The target is DNA replication licensing factor Mcm7-like isoform X1 from Neoptera, and the sequence used here may be a single domain of it. The binder is a nanobody (VHH).

Target sequence: MSKASLATSQPTVRGQTVFDRIFNTIQQFAGTNKVVKLAEVREQCASKGFGPDLIEECIESYEELNVWQVNQARTTLTFV

Starting nanobody: EVQLVESGGGLVQAGGSLRLSCVASGIISEDDVMAWYRQPPGNERDWVATIYLERAELADSVKGRFTVSRDNAKNTLYLQMNSLEPEDTATYYCWDVDYEIWGQGTLVTVSS

The two are predicted to dock like this:
């Protein structure tokens, strides 16, 4: 999960990548839930001011890293 | 502490144009995610546009009419509003996603 965070061995207040910033929003929204609805994830990230394309790129990027899995219908995100 | 100050609002007739400015006091990074929101009278604050580096994303309701840009040398975020409609009447707010700060807003009134 945190290999990307470990690769930034000294994170700064603003030194995080934009994807890290979106990931933190998603993690905070999910809390202890392993499964969340993607529609709610998108809305939570959009309410923070992130653009929809950037949000989707983050979701896809971390899916490729196996940080979470997204079902085929792309409606549900499950943390690995 | 960083503060954001919006300006450029006013009364404009439908079909007209305005350019809003948001000046940051202090230093903000080029890679800050910056956004415009608007709050129509009696309604909730709605997302209008976001800019990250050179990437701009706009709400569907304003695509083709509004553009967002940033001048990093002046610490200023711009919202160019063209083909204004009465439904664009709102207080427009600047938002820095990374510092999590709002400006105080600038009122735009579009008359028919």
């Amino acid at each position: 999960m945190s290999k990307a965070s470990l690769a930034t061995s000294q994170p700064t207040v603003r030194g995080q990548t934009v994807f890290d910033r979106i990931f933190n929003t998603i993690q905070q929204f999910a809390g202890t839930n392993k499964v969340v609805k993607l529609a709610e994830v998108r809305e939570q990230c959009a309410s923070k001011g992130f653009g929809p394309d950037l949000i989707e790129e983050c979701i896809e990027s971390y899916e490729e890293l196996n940080v979470w899995q997204v079902n085929q219908a792309r409606t549900t995100l499950t943390f690995v | 502490e960083v503060q954001l100050v919006e300006s450029g609002g006013g009364l404009v007739q439908a079909g007209g144009s305005l350019r809003l400015s948001c000046v940051a006091s202090g230093i903000i990074s080029e890679d800050d995610v910056m956004a415009w929101y608007r709050q129509p009278p009696g309604n909730e604050r709605d997302w209008v546009a976001t800019i990250y580096l050179e990437r701009a994303e706009l709400a569907d309701s304003v695509k083709g009419r509004f553009t967002v840009s940033r001048d990093n040398a002046k610490n200023t975020l711009y919202l160019q509003m063209n083909s204004l409609e009465p439904e664009d009447t709102a207080t427009y707010y600047c938002w820095d996603v990374d510092y999590e700060i709002w400006g105080q807003g600038t009122l735009v009134t579009v008359s028919s």

The site centers on the target's G49-F50-G51 loop, with A46, S47 and K48 in the helix before it and P52, D53, L54 and E57 in the helix after it. Helical V18 and R21 and loop residues R14 and Q16 complete it. Numbering runs sequentially along each chain and follows no antibody scheme. All structures here are models, and every statement about binding is a prediction drawn from a modeled interface, with nothing measured.

At the start, the nanobody meets the target's central loop with V33, Y37, T50 and V97. Its CDR2 residues Y52, R55 and E57 face the helix that begins at target P52, while D31 in CDR1 and D98 and E100 in CDR3 reach target R21 and K48. Each design adds swaps to the best sequence so far, called the working design, and is compared with it.

S29Y, in CDR1, is predicted to boost binding. The binder's serine makes no lasting contact, whereas the tyrosine lies against target V13 and R14. Binder D31 also comes to touch target T12, and binder D98 touches R14. A large aromatic ring can cover a valine and the hydrocarbon stem of an arginine, so the gain plausibly comes from extra buried surface at the rim of the site. Y29 enters the working design.

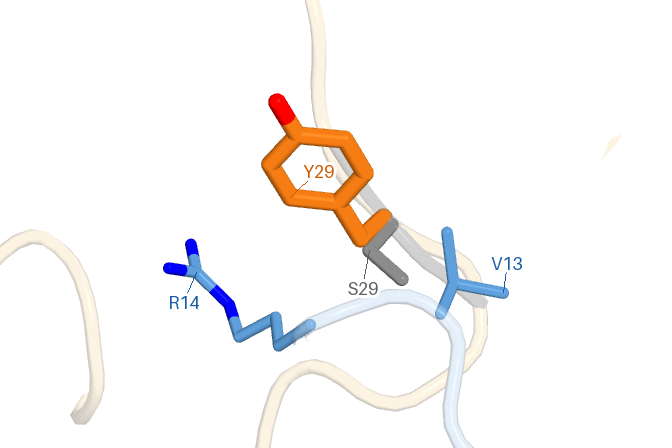
S29Y beside target V13 and R14, with the old side chain in gray, the new one in orange and target residues in blue. These views use one predicted model apiece and draw its polar contacts as dashes; the description keeps to bonds found in a majority of the models.

With E57I+E100D, the predicted effect is strongly negative. In the working design, binder E57 rests against target G51 and D53 and hydrogen bonds to the backbone of D53 and L54, while binder E100 forms a salt bridge with target K48. The variant has no reliable modeled placement, so its contacts cannot be read. Isoleucine cannot make those side-chain hydrogen bonds and aspartate has less reach than glutamate, but this design cannot separate the two. Neither swap is kept.

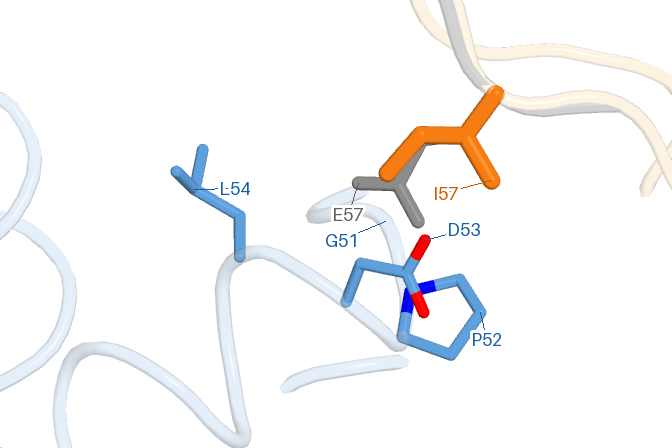
E57I shown with target G51, P52, D53 and L54.

T50D+E100Q is far less likely to bind, by the model. Binder T50, in CDR2, normally hydrogen bonds to the backbone of target G49, and aspartate would replace that hydroxyl donor with a charge. Glutamine at binder position 100 keeps the length of glutamate but lacks the charge that pairs with target K48. The model finds no convincing way to dock the variant, and either swap could be responsible. Both are dropped.

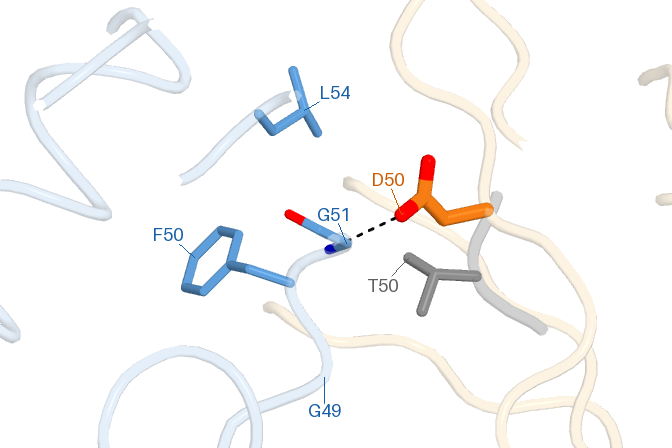
T50D next to target G49, F50, G51 and L54.

Y29H+E100N is predicted to be very harmful. Histidine offers a smaller, more polar ring where binder Y29 covers target V13 and R14, and asparagine cannot keep the salt bridge from binder E100 to target K48. Again the docking is too uncertain to interpret, and the working design stands. Every design that has altered E100 fares badly, which suggests that it matters, though each carries a second swap.

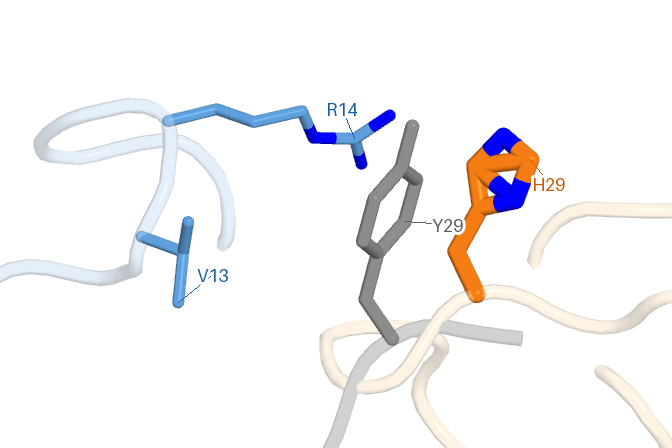
Y29H with target V13 and R14.

Y52N, in CDR2, is predicted to diminish binding sharply. The binder's tyrosine sits against target V18 and L54, a hydrophobic patch formed by two helices, and the asparagine only grazes them. As the sole swap, it isolates the position: a short polar side chain apparently cannot replace a ring that covers both residues. Y52 stays.

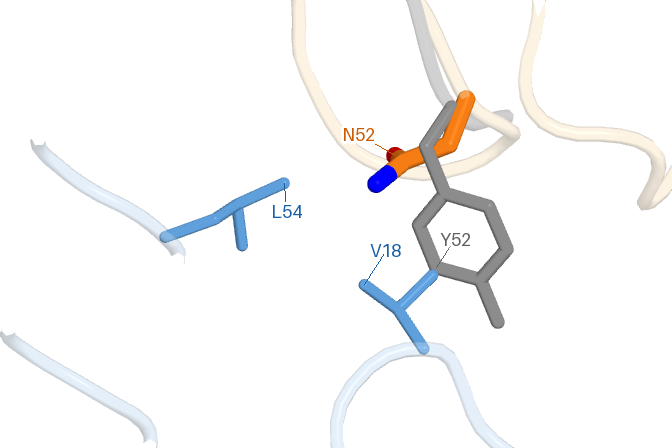
Y52N facing target V18 and L54.

The predicted effect of Y29H+Y52E is heavily negative. Binder H29 loses the tyrosine's hold on target V13 and R14, and binder E52 still touches target V18 but no longer L54. The contacts from binder D31 to target T12 and from binder D98 to target R14 also disappear, while binder W47 gains one with target G51. A carboxylate is a poor match for a hydrophobic patch, in line with Y52N, although the histidine may share the blame. Both swaps are discarded.

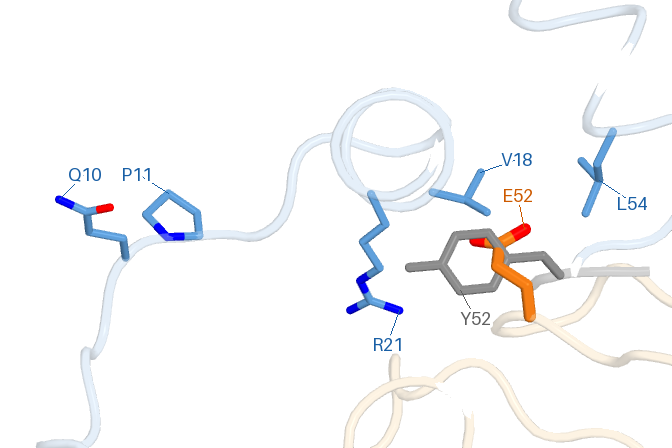
Y52E among target Q10, P11, V18, R21 and L54.

V97W, in CDR3, makes the nanobody much less likely to bind, by the model. Binder V97 nestles against target K48, G49 and F50 at the center of the site, and with tryptophan there the model cannot settle on a complex. The likely reason is that a space suited to valine has no room for a bulky double ring. The valine is retained.

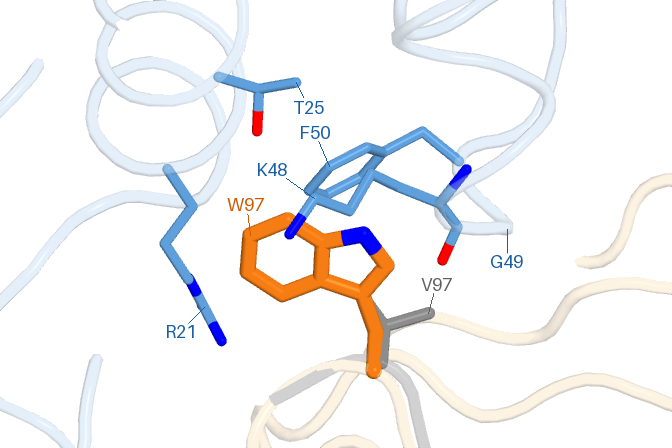
V97W with target R21, T25, K48, G49 and F50.

For D98Q+Y99Q, both in CDR3, the model predicts greatly diminished binding. Binder D98 touches target R14 and R21 and forms a salt bridge with R21. The glutamine still lies against R21 and makes a backbone hydrogen bond to it, but has no charge to offer. At binder position 99, a faint contact with R14 vanishes. Binder T50 picks up target G51, but binder D31 loses its contact with T12 along with its own hydrogen bond and salt bridge to R21. Losing the charge pairing around this arginine is a plausible cause, though the swaps are not separated. Neither is carried forward.

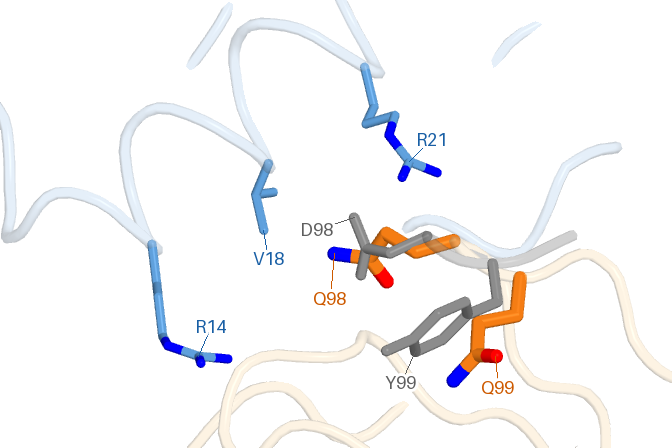
D98Q+Y99Q near target R14, V18 and R21.

E30D+Y99N is predicted to be helpful. Binder E30, in CDR1, only brushes target V13, and binder Y99 only brushes target R14. Neither replacement makes a persistent contact, and binder D31 no longer touches target T12. The contacts therefore do not explain the gain, and neither swap can be credited alone. Both join Y29 in the working design.

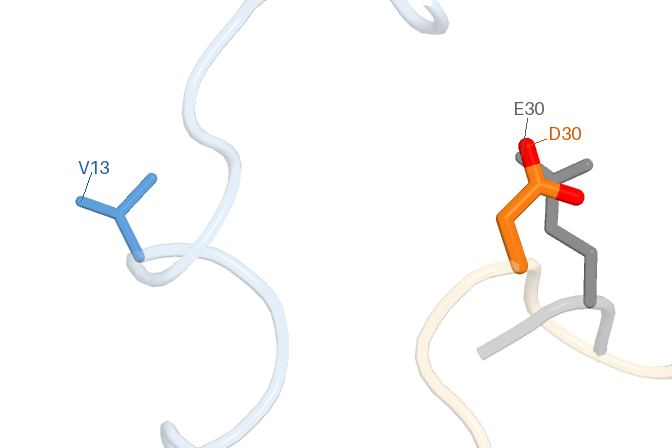
E30D beside target V13.

D98W has a large negative predicted effect. The tryptophan spreads over target Q16, T17, V18 and R21 and makes a backbone hydrogen bond to R21, and binder Y37 gains a hydrogen bond to the backbone of target G49. However, the aspartate's salt bridge to R21 is gone, as are binder D31's bonds to R21 and binder E100's salt bridge to target K48. The broader contact seems unable to repay the lost charge pairs. D98 remains in place.

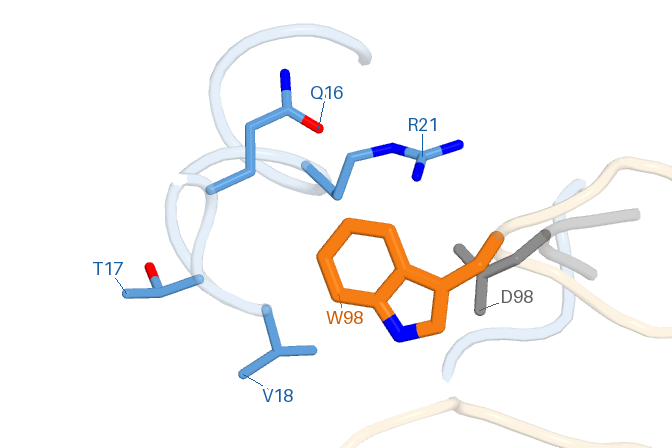
D98W against target Q16, T17, V18 and R21.

D31N+D32T, in CDR1, is less likely to bind, by the model. Binder N31 keeps the backbone hydrogen bond to target R21 and adds a contact with target V13, but gives up the salt bridge. Binder position 32 skims R21 with either side chain. The lost charge pair is the most visible explanation, although removing the neighboring acid could contribute too. The working design keeps both aspartates.

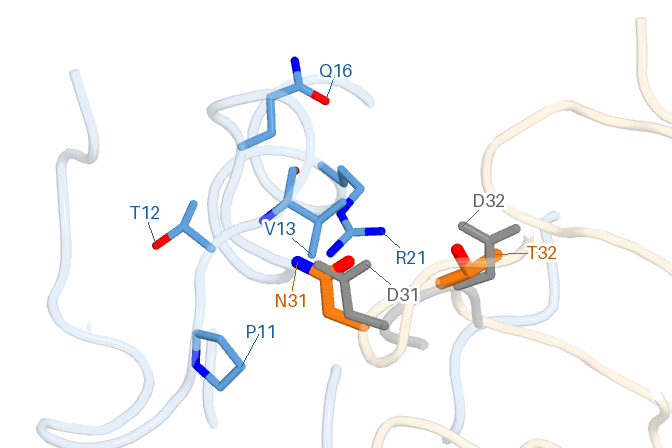
D31N+D32T with target P11, T12, V13, Q16 and R21.

E57I on its own is predicted to be severely harmful. Binder E57 lies along target G51, P52 and D53, and with isoleucine there no dependable complex emerges. The glutamate sits close to the like charge of target D53, so removing it might look attractive. Yet it hydrogen bonds to the backbone of D53 and L54, probably capping the free amide groups at the start of that helix, which isoleucine cannot do. This swap may have been enough to account for the earlier E57I+E100D result. It is not adopted.

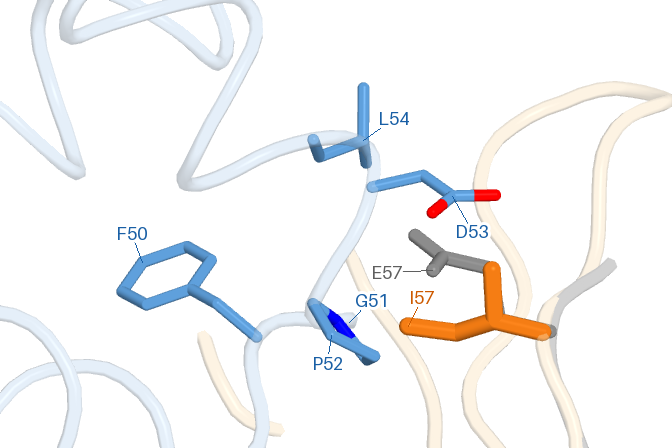
E57I alongside target F50, G51, P52, D53 and L54.

R55T+D98N is predicted to diminish binding by a wide margin. Binder R55, in CDR2, leans on target L54 and forms a salt bridge with the target's E57, and threonine does neither. Binder N98 still touches target R21 but without a salt bridge. A new hydrogen bond from binder Y37 to the backbone of target A46 does not appear to compensate. Charge pairs are lost on both sides of the site, so the cost cannot be assigned to one swap, and both are set aside.

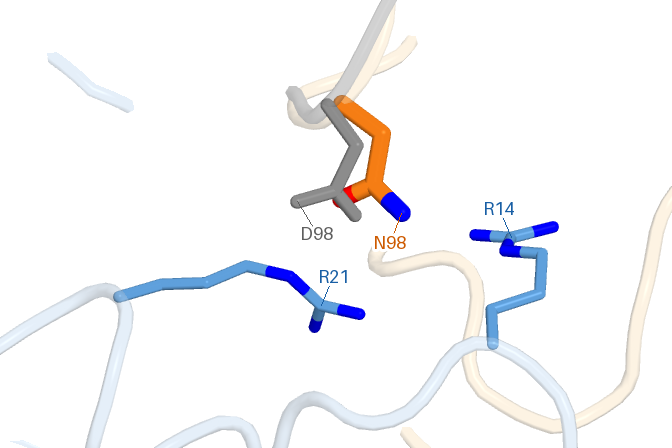
D98N with target R14 and R21.

With D32N+R55G, the model again predicts a strongly negative effect. Binder N32 trades a marginal contact with target R21 for a hydrogen bond to target R14, and binder W47 gains a contact with target G51. Glycine at binder position 55, however, leaves nothing to reach target L54 or target E57. The missing arginine is the likelier cause, consistent with the previous design, though it is never removed alone. The working design is unchanged.

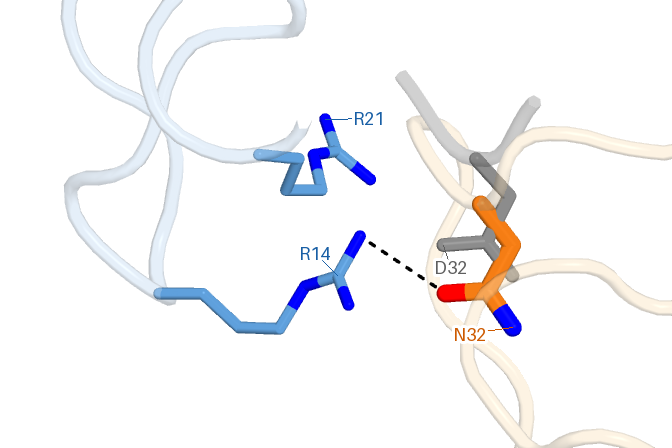
D32N near target R14 and R21.

E57D is predicted to be harmful, though less so than isoleucine. The binder's aspartate still touches target G51, P52 and D53, remains near D53's negative charge and hydrogen bonds to its backbone. What it loses is the bond to the backbone of target L54. The charge is the same, so glutamate's extra reach appears to be what matters here. The glutamate stays.

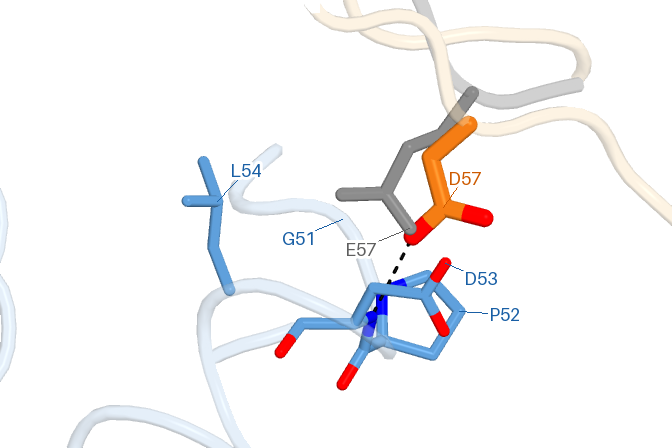
E57D with target G51, P52, D53 and L54.

E57V leaves the nanobody far less likely to bind, by the model. Like isoleucine, valine has no side-chain acceptor for the backbone of target D53 and L54, and the model cannot place the binder with any certainty. The series at binder position 57 fits one reading: glutamate satisfies both backbone groups, aspartate only that of D53, and the hydrophobic residues neither. The swap is not kept.

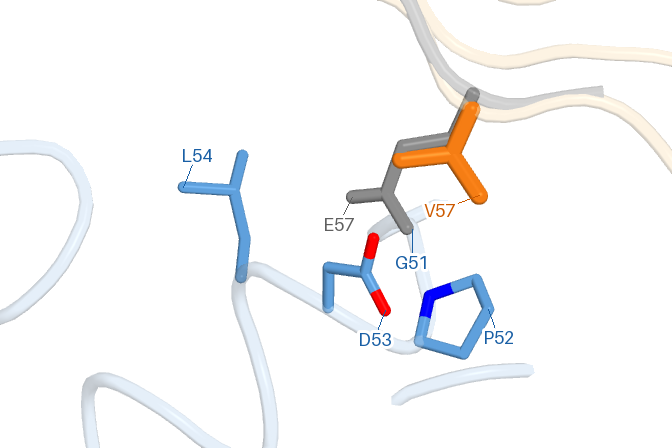
E57V facing target G51, P52, D53 and L54.

The best design overall is S29Y+E30D+Y99N. It is predicted to bind far better than the starting nanobody, and its interface is modeled with confidence.

Final nanobody: EVQLVESGGGLVQAGGSLRLSCVASGIIYDDDVMAWYRQPPGNERDWVATIYLERAELADSVKGRFTVSRDNAKNTLYLQMNSLEPEDTATYYCWDVDNEIWGQGTLVTVSS

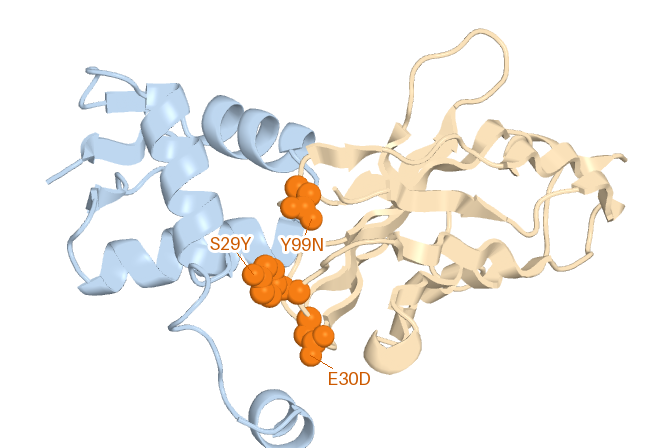
The whole final complex, with the target in pale blue, the binder in pale orange and the side chains that differ from the start as orange spheres.

The predictions favor a binder that keeps its central contacts and varies at the rim. The gains come from swaps at binder positions 29, 30 and 99, none of which is among the firm contacts of the final model, so the reason for their benefit remains partly open. The best-supported needs, each tested by a single swap, are a full-length glutamate at 57 for the backbone of target D53 and L54, a large ring such as tyrosine at 52 over target V18 and L54, a compact hydrophobic residue at 97 against target K48, G49 and F50, and an aspartate at 98 for target R21.

Paired swaps also point to keeping binder D31 for target R21, binder E100 for target K48, binder R55 for the target's E57, and the hydroxyl of binder T50 for the backbone of target G49. Binder V33, W47 and W95 contact target F50, P52 and K48 respectively, but are untested. The changes the model disfavors are neutralizing the salt bridges, putting tryptophan at 97 or 98, placing a small polar or charged side chain at 52, and shortening the glutamate at 57 or making it hydrophobic, even though it sits beside a like charge.